The starting design is an antibody Fv modelled against an Sm domain-containing protein from Methanomicrobia. All structures here are computed, and every effect on binding comes from a calculation on the interface rather than from an experiment.

Target, possibly one domain of the full protein: MTDDKKEAEAGNENREEDGGKPRMPQFLPKLRGQQVMVRLNDGRPLTGRLIAYNAYEIVLESGPKTFLIFKHSIASIEVPKGILD

Starting Fv: VH: EVQLQESGPSLVKPSQTLSLTCSVTGDSVTSNVWSWIRKFPGNKLEYMGYISSRGYLNYHPSLKSRISITRDTSKNQYYLQLNSVTTEDTATYYCARDFFMYWGQGTSVTVSS VL: DIVLTQSPATLSVTPGDSVSLSCRASQSIDDVLHWYQQKSHESPRLLIKYAKKLLSGIPSRFSGSGSGTDFTLSINSVETEDFGMYFCQQDYTNYFTFGGGTKLEIK

Predicted complex (target, then binder):
């Protein structure tokens, strides 16, 4: 029962959306190499260069340190002017 | 103003380690991202890996068991080592800065007995 | 890996012709597709970033279009200096890949 709903939802969205509907672009590829400010959910800012990411994490070089930051812990990212256009 | 120059052997025997040097002028190897790319006979380009300003390494998964990228800040150089080469590693090797914004001239390497 | 398939492999034209070069991605990469030119005995040169953004100093006869999986580099009225190899490249993921290239040659 639950497996059918799970498969139908995933399959239906993939089939119907791939061919015809606009998708929100992923913005992280445009931030690679850029100096950004990452604001964590607790309000802490981290400024640094975003050098890599995967589905769950980003890698930020901040000062002498390298941080692995989980995306779900990020509230916002302040980016360079024009980079999201 | 920024210049990248590859150097190293033009001939390497199978099973040996290929070692290449990229000499950088006009920028510091600790202040940017430095990449290696190769072009096979037949004009196919392959990204190999990079080293970041803080030493973060990214290697292409197909090469991860054989590749090493290092640097020497006193010489302002960064290096490629590729272990256990075969004739399929015959290529022109390029170093590049700022991901792929600026490329060196390339150096041709043949792997042959 | 994201496979980029370029077609045709070779395109033979006369100067003054207008041409289009195709790059197709194995999955959606949004607009994160870049175009390079490599002439004989030269290093690759970046022409276009993000499918459509022409770099400073690149002639306006070059343009790019597309998003998702299908991308096109167009050259309006080919000049003799344009002959060479053209590659597409994606950095949508951290494992960057290049297309197999299109050779633009004189007919």
């Amino acid at each position: 029962m639950t497996d059918d709903k799970k498969e139908a939802e995933a399959g239906n969205e993939n089939r119907e959306e791939d061919g015809g509907k606009p998708r929100m672009p992923q913005f992280l590829p445009k931030l690679r190499g850029q100096q950004v400010m990452v604001r964590l959910n607790d309000g802490r800012p981290l400024t640094g260069r975003l050098i890599a990411y995967n589905a769950y994490e980003i890698v930020l070089e901040s000062g002498p340190k390298t941080f692995l930051i989980f995306k779900h812990s990020i509230a916002s990212i302040e980016v360079p002017k024009g980079i999201l256009d | 103003e920024v210049q990248l120059q590859e150097s190293g052997p033009s001939l390497v025997k199978p099973s040996q380690t290929l070692s290449l040097t990229c000499s950088v002028t006009g920028d510091s190897v600790t202040s940017n991202v430095w990449s290696w790319i190769r072009k096979f006979p037949g004009n196919k380009l392959e990204y190999m890996g990079y080293i970041s300003s803080r030493g973060y390494l990214n290697y292409h998964p197909s090469l991860k068991s054989r590749i090493s990228i290092t640097r020497d800040t006193s010489k302002n150089q960064y290096y490629l080592q590729l272990n256990s080469v075969t004739t399929e590693d015959t290529a022109t090797y390029y170093c590049a800065r700022d991901f792929f914004m600026y490329w060196g001239q390339g150096t041709s390497v043949t792997v042959s007995s | 890996d994201i496979v980029l398939t370029q077609s045709p492999a070779t395109l033979s034209v006369t100067p003054g012709d207008s041409v289009s070069l195709s790059c197709r991605a194995s999955q959606s990469i949004d607009d994160v597709l870049h175009w390079y030119q490599q002439k004989s005995h030269e290093s690759p040169r970046l022409l276009i970033k993000y499918a459509k953004k022409l770099l400073s100093g690149i002639p306006s006869r070059f343009s790019g279009s597309g998003s998702g999986t299908d991308f096109t580099l167009s050259i309006n009225s080919v000049e003799t200096e344009d002959f060479g190899m053209y590659f597409c490249q994606q950095d949508y993921t951290n494992y960057f890949t290049f297309g197999g290239g299109t050779k633009l040659e004189i007919k």

Numbering runs sequentially along each chain and follows no antibody scheme. The light chain covers the target from Pro25 to Arg32, including helical Pro29 and Lys30, with CDR-L3 gathered around Arg32. The heavy chain's CDR-H2 lies across strand residues Ile51, Ala52, Val59 and Glu61, while its CDR-H3 reaches Arg32. Each design below is built on the running best and compared with it.

## Design 1: light-chain 31 and 94

Light-chain Asp31 goes to Leu and Asn94 to His. Asp31 forms a salt bridge with target Lys30, while Asn94 hydrogen-bonds to target Arg32 and the Tyr53 backbone and rests against Ala52.

In this variant, the predicted interaction with the target is greatly weakened. The Fv cannot be placed reliably, so there are no new contacts to read. Leucine cannot pair with a lysine's charge, and histidine may fit poorly beside Arg32, but either could be responsible. The starting design stays.

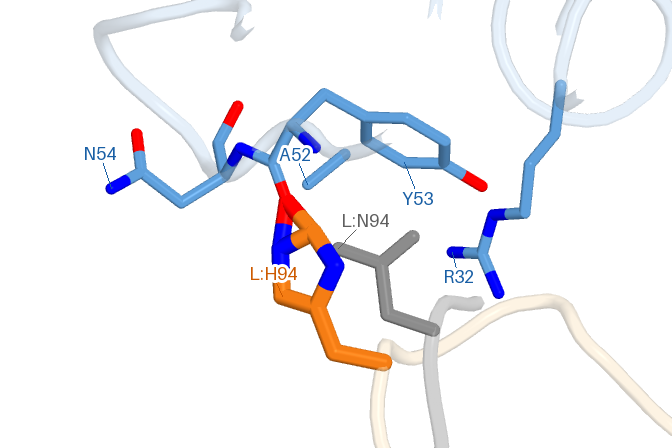
Light-chain Asn94 to His near target Arg32, Ala52 and Tyr53, with the old side chain gray, the new one orange and target residues blue. Here and below, any dashes link polar atoms that lie close in one sampled model; the text goes by what most predictions agree on, which may be fewer bonds.

## Design 2: CDR-H2, CDR-L1 and CDR-L3

The substitutions are heavy-chain Ser52 to Asn and Arg54 to Gln, plus light-chain Asp31 to Glu and Tyr92 to Leu. Ser52 touches target Ile51 and hydrogen-bonds to Glu61, and Arg54 bonds to Glu61 and the Gly63 backbone. Asp31 pairs with target Lys30, and Tyr92 lies over Gln26 and Pro29 with a backbone bond to Tyr53.

Here the computed call is that binding is sharply down, with no trustworthy placement. Longer side chains at 52 and 31 might upset close polar contacts, and leucine lacks the flat ring at 92, but these effects cannot be separated. Nothing carries forward.

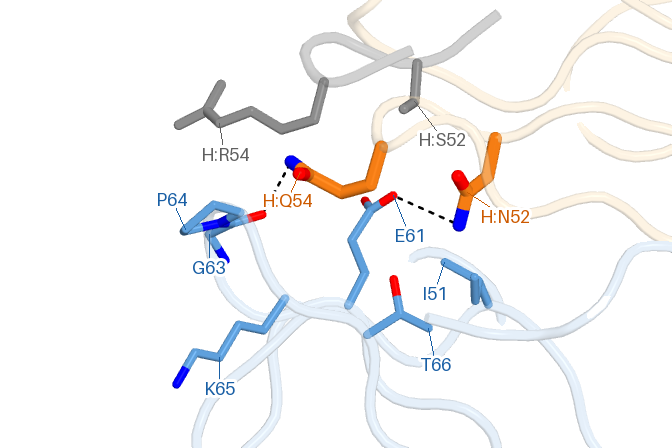
Heavy-chain Arg54 to Gln and Ser52 to Asn, with target Ile51, Glu61 and Gly63.

## Design 3: heavy-chain 99

Heavy-chain Phe99, which leans against target Arg32, goes to Tyr. Applied to the running best, this is predicted to be roughly binding-neutral.

Tyr99 keeps the Arg32 contact, reaches Gly33 and hydrogen-bonds to the Ile51 backbone. The hydroxyl evidently fits, though the contacts do not explain why it brings no gain. Phe99 stays.

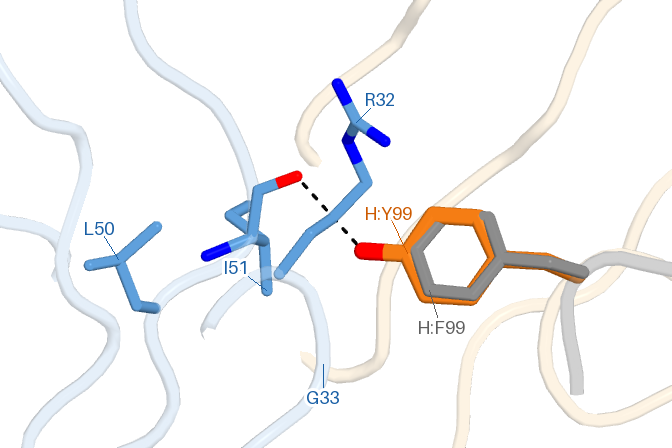
Heavy-chain Phe99 to Tyr, with target Arg32, Gly33 and Ile51.

## Design 4: heavy-chain 54 and light-chain 91

Heavy-chain Arg54 goes to Gln and light-chain Asp91 to Pro. Arg54 sits against target Glu61, bonding to it through its own backbone and also to the Gly63 backbone. Asp91 holds target Arg32 by a salt bridge and a backbone hydrogen bond.

Judged against the running best, the modelled hold is neither firmer nor looser. Gln54 preserves the old contacts and touches Pro64, and heavy-chain Ser53 gains a backbone bond to Glu61. Pro91 loses the salt bridge but keeps its backbone bond. Main-chain contacts may matter more than charge at these positions, although a gain could be masking a loss. Neither substitution is kept.

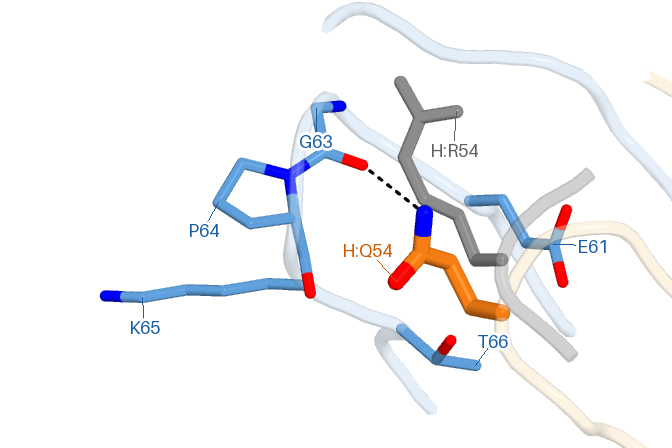
Heavy-chain Arg54 to Gln, with target Glu61, Gly63 and Pro64.

## Design 5: heavy-chain 50

Heavy-chain Tyr50, hydrogen-bonded to the backbone of target Ile51, goes to Gln. When introduced into this binder, it has little effect on predicted binding.

Gln50 makes no consistent contact, and heavy-chain Ser52 no longer rests against Ile51. Tyrosine's hydrogen bond therefore seems dispensable, at least with a neutral replacement. The starting design remains the running best.

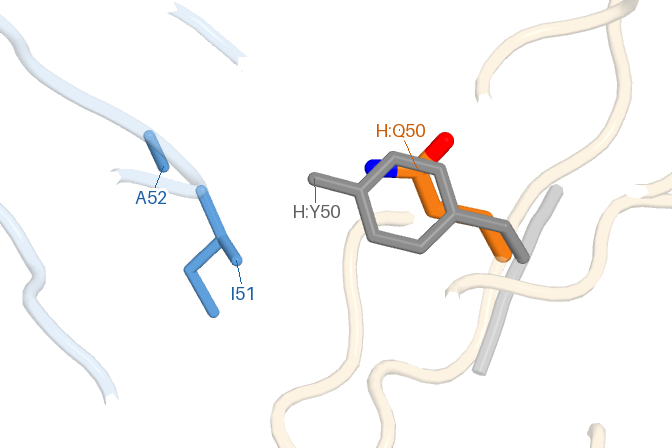
Heavy-chain Tyr50 to Gln beside target Ile51 and Ala52.

## Design 6: light-chain 92 and 94

Light-chain Tyr92 goes to Phe and Asn94 to Asp. Tyr92 covers target Gln26 and Pro29 and bonds to Tyr53 through its backbone. Asn94 contacts target Arg32, Ala52 and the Tyr53 backbone.

The calculation suggests better binding, and this pair becomes the running best. Phe92 retains tyrosine's contacts, so the hydroxyl looks unnecessary. Asp94 trades asparagine's contacts for a salt bridge with Arg32, while heavy-chain Tyr50 loses its bond to Ile51. Placing another carboxylate by the arginine is a plausible reason for the gain, but neither substitution is tested alone here.

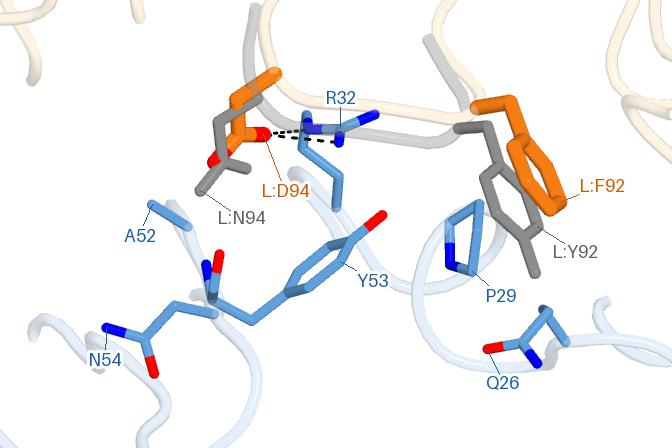
Light-chain Tyr92 to Phe and Asn94 to Asp, with target Gln26, Pro29, Arg32, Ala52 and Tyr53.

## Design 7: heavy-chain 32

Heavy-chain Asn32, a CDR-H1 residue with no regular partner on the target, goes to Asp. In this variant, the modelled interaction is essentially preserved.

Asp32 forms a salt bridge with target Arg49. Burying charges costs them favorable contact with water, which may cancel the attraction. The running best is unchanged.

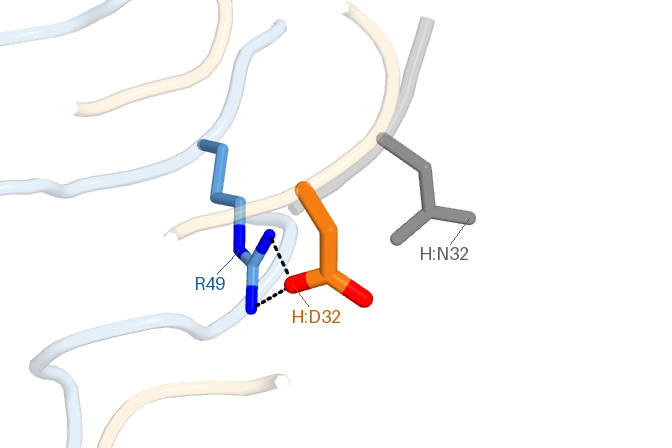
Heavy-chain Asn32 to Asp, with target Arg49.

## Design 8: CDR-H2 and CDR-L1

Heavy-chain Ser53 goes to Thr and Tyr56 to Arg, while light-chain Asp30 goes to Ser and Asp31 to Gln. Ser53 bonds to target Glu61, and Tyr56 covers Ile51, Ala52 and Val59. Asp30 touches target Pro25 and bonds to the Gln26 backbone, and Asp31 pairs with Lys30.

The call is that predicted binding is far down, and the complex has no dependable arrangement. The design puts a charge on a hydrophobic patch and removes acids facing a basic stretch of the target. Either could hurt, and Thr53 cannot be cleared. All are discarded.

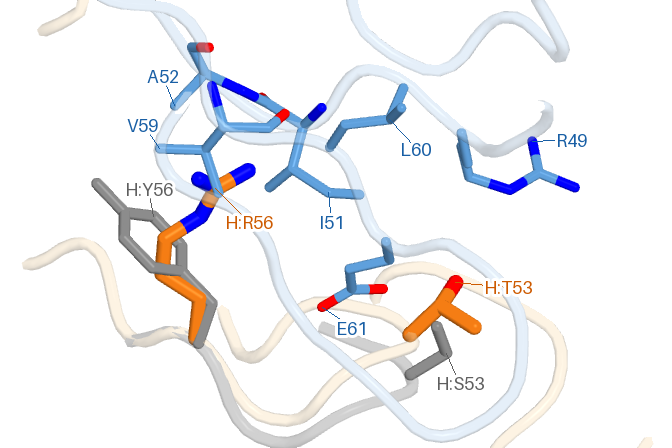
Heavy-chain Tyr56 to Arg and Ser53 to Thr, laid onto the earlier design's pose, with target Ile51, Ala52, Val59 and Glu61.

## Design 9: light-chain 94

Light-chain Asp94, salt-bridged to target Arg32, goes to Gln. Applied to the running best, this disfavors binding in the model.

Gln94 hydrogen-bonds to Arg32 and touches Ala52. Heavy-chain Tyr50 regains its bond to the Ile51 backbone but stops nestling against that residue. As a lone substitution, this is good evidence that the short, charged side chain suits Arg32 better than a longer neutral amide. Asp94 stays.

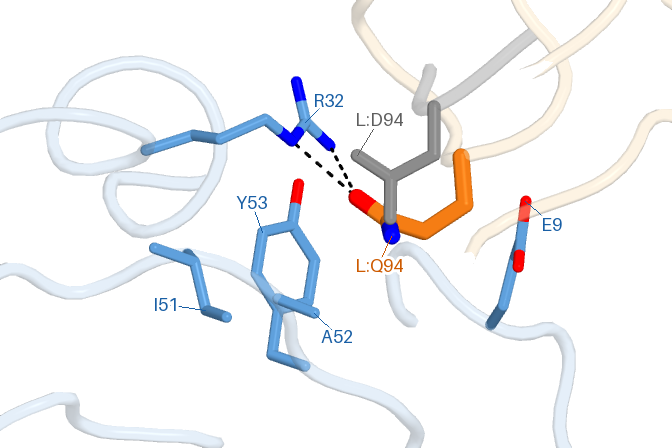
Light-chain Asp94 to Gln, with target Arg32, Ile51 and Ala52.

## Design 10: heavy-chain 54 and light-chain 53

Heavy-chain Arg54 and light-chain Lys53 both go to Leu. Arg54 contacts target Glu61, Gly63 and Pro64, whereas Lys53 only grazes target Gly82 and Asp85.

Against the running best, the computed hold is about as firm as before. Leu54 keeps the backbone bond to Glu61 and lies along Glu61, Pro64 and Lys65, though the Gly63 bond goes. Leu53 has no lasting contact. As with glutamine, position 54 appears to manage without a positive charge. Neither change is retained.

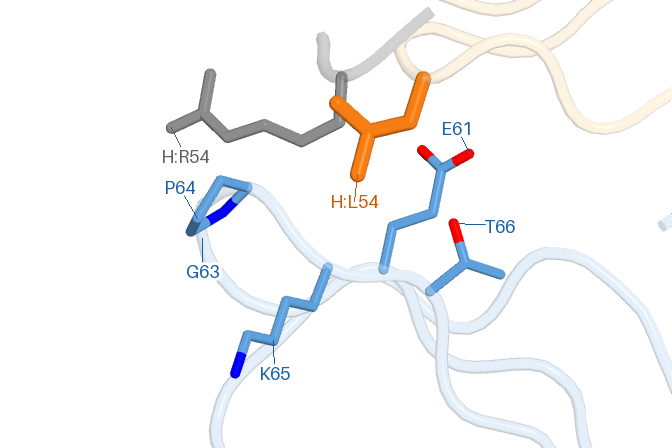
Heavy-chain Arg54 to Leu, with target Glu61, Gly63, Pro64 and Lys65.

## Design 11: heavy-chain 99

Heavy-chain Phe99, resting against target Arg32, goes to Tyr, now alongside light-chain Phe92 and Asp94. In this binder, the substitution improves predicted binding and joins the running best.

Tyr99 again touches Arg32 and Gly33 and bonds to the Ile51 backbone. This time the Fv settles into a different position, and light-chain Asp94 gains contact with Ala52. Tyr99 has the same contacts as in design 3, so context probably matters. One possibility is that it supplies the Ile51 backbone bond that heavy-chain Tyr50 lost in design 6.

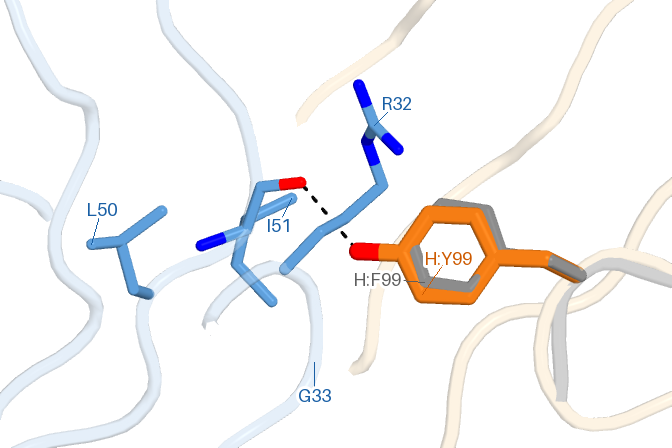
Heavy-chain Phe99 to Tyr, with the old binder laid onto the new pose, near target Arg32, Gly33 and Ile51.

## Design 12: heavy-chain 54 and light-chain 94

Heavy-chain Arg54 goes to Asn and light-chain Asp94 to Tyr. Arg54 contacts target Glu61, Gly63 and Pro64. Asp94 pairs with target Arg32, touches Ala52 and bonds to the Tyr53 backbone.

The calculation points to much poorer binding, with no credible docking of the Fv. Tyr94 is the likelier culprit, since it replaces a useful charge with a bulky ring and position 54 has tolerated other residues. Asn54 is untested alone, however. Both are dropped.

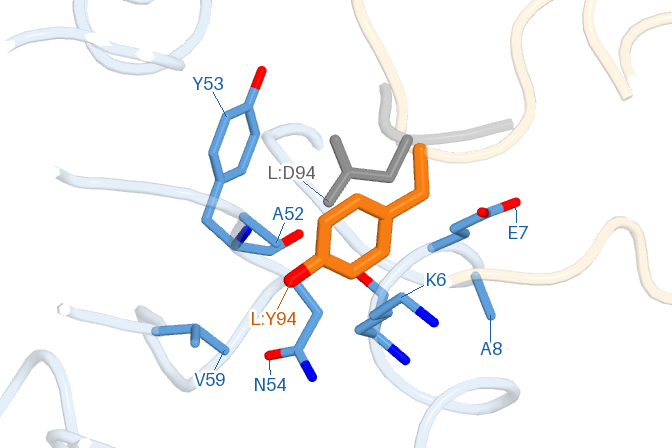
Light-chain Asp94 to Tyr, laid onto the earlier design's pose, with target Ala52, Tyr53, Asn54 and Val59.

## Design 13: light-chain 96

Light-chain Phe96, which lies against target Arg32, goes to Lys. In this variant, the predicted interaction is severely weakened.

No reliable complex emerges, but this time a single substitution is responsible. An aromatic face is a good partner for arginine, and lysine probably both removes that support and brings in a repelling charge. Phe96 stays.

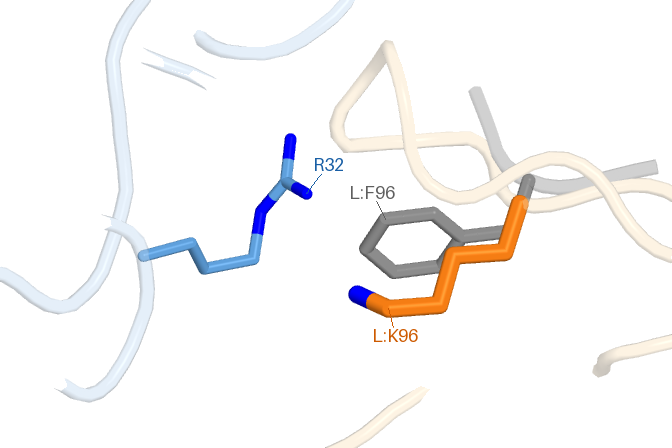
Light-chain Phe96 to Lys, laid onto the earlier design's pose, beside target Arg32.

## Design 14: light-chain 30

Light-chain Asp30 goes to Ala. In the running best, Asp30 touches target Pro25, bonds to the Gln26 backbone and forms salt bridges with Arg15 and Arg23.

The modelled call is that binding is down. Ala30 has no persistent contact, and the Fv moves on the target. A methyl group can replace neither the hydrogen bond nor the charge pairing, so the aspartate likely anchors this edge. It is retained.

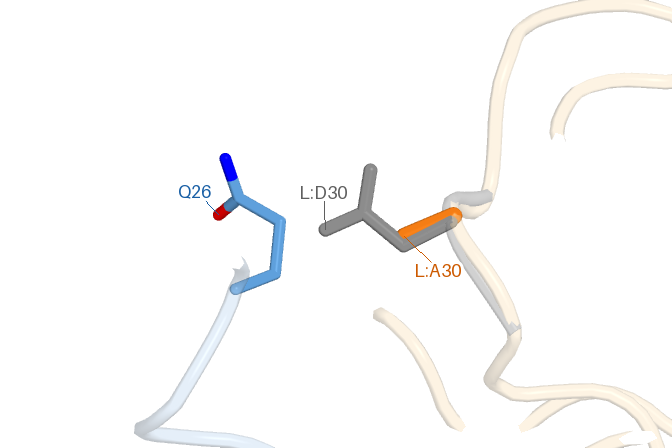
Light-chain Asp30 to Ala, with the old binder laid onto the new pose, beside target Gln26.

## Design 15: CDR-H1, CDR-H2 and CDR-L3

Heavy-chain Asn32 goes to Asp, Ser53 to Ala and Tyr56 to Phe, with light-chain Tyr95 to Leu. Asn32 has no regular contact, Ser53 bonds to target Glu61, Tyr56 covers Ile51, Ala52 and Val59, and Tyr95 just brushes target Asp4.

Applied to the running best, the set is predicted to favor binding, and all of it carries forward. Asp32 pairs with Arg49, Ala53 only skims Glu61, Phe56 covers the same patch and Leu95 makes no sustained contact. Phenylalanine may suit that nonpolar surface better, and the salt bridge may help now, although Asp32 alone was neutral in design 7. No single substitution can take the credit.

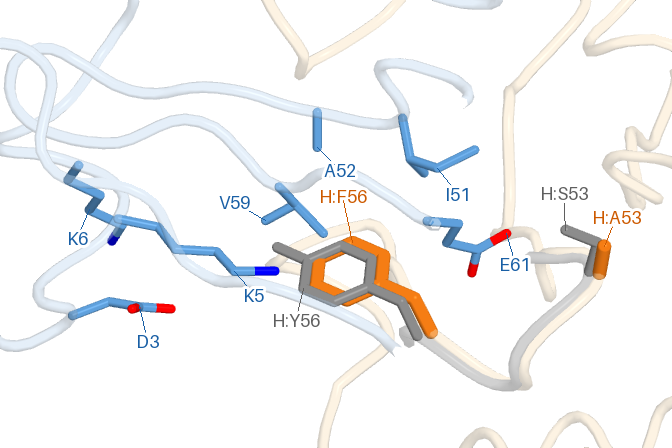
Heavy-chain Tyr56 to Phe and Ser53 to Ala, with target Ile51, Ala52, Val59 and Glu61.

## Design 16: heavy-chain 50

Heavy-chain Tyr50, now resting against target Ile51, goes to Arg. Judged against the running best, the predicted hold is far looser.

Arg50 ends up close to target Arg32, and the Fv is displaced. Because neutral glutamine was tolerated here earlier, charge repulsion is a likelier cause than loss of the ring. Tyr50 stays.

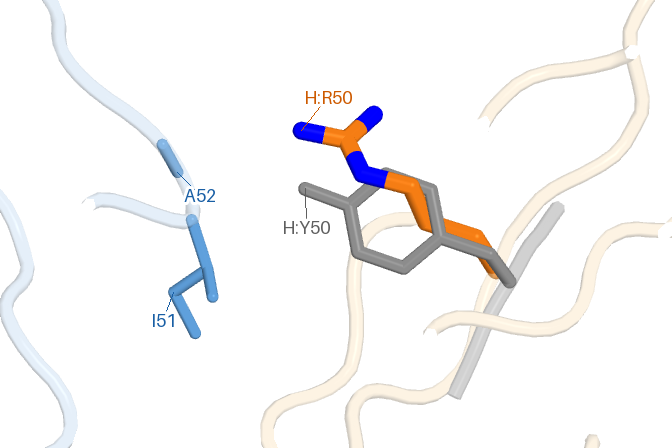
Heavy-chain Tyr50 to Arg, with target Ile51 and Ala52.

## What this target wants

The overall best is design 15, carrying heavy-chain Asp32, Ala53, Phe56 and Tyr99 with light-chain Phe92, Asp94 and Leu95. It is predicted to bind far better than the start, with moderate confidence in the modelled interface.

Final Fv: VH: EVQLQESGPSLVKPSQTLSLTCSVTGDSVTSDVWSWIRKFPGNKLEYMGYISARGFLNYHPSLKSRISITRDTSKNQYYLQLNSVTTEDTATYYCARDYFMYWGQGTSVTVSS VL: DIVLTQSPATLSVTPGDSVSLSCRASQSIDDVLHWYQQKSHESPRLLIKYAKKLLSGIPSRFSGSGSGTDFTLSINSVETEDFGMYFCQQDFTDLFTFGGGTKLEIK

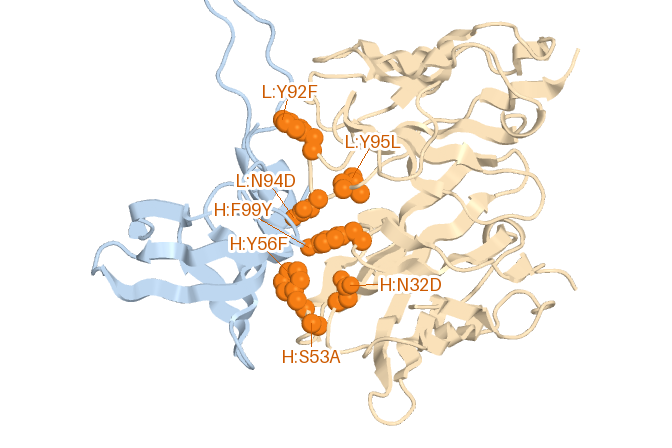
The whole final complex, with the target pale blue, the binder pale orange and side chains that differ from the start as orange spheres.

Above all, the predictions favor acids and aromatic rings around target Arg32: light-chain Asp94 and Phe96, and heavy-chain Tyr99, which also reaches the Ile51 backbone. Light-chain Asp91 contributes there too, though its charge appears more expendable.

Along target Pro25 to Lys30, they favor light-chain Asp30 and are consistent with keeping Asp31 and a ring at 92, whose removal is only tested in combinations. On the strands, the best model has a heavy-chain aromatic at 56 over Ile51, Ala52 and Val59, small residues at 52 and 53 beside Glu61, and Asp32 and Asp98 paired with Arg49. Heavy-chain 54 appears fairly permissive.

The predictions argue most clearly against positive charge near target Arg32, whether at heavy-chain 50 or light-chain 96, and against giving up the aspartates at light-chain 30 and 94.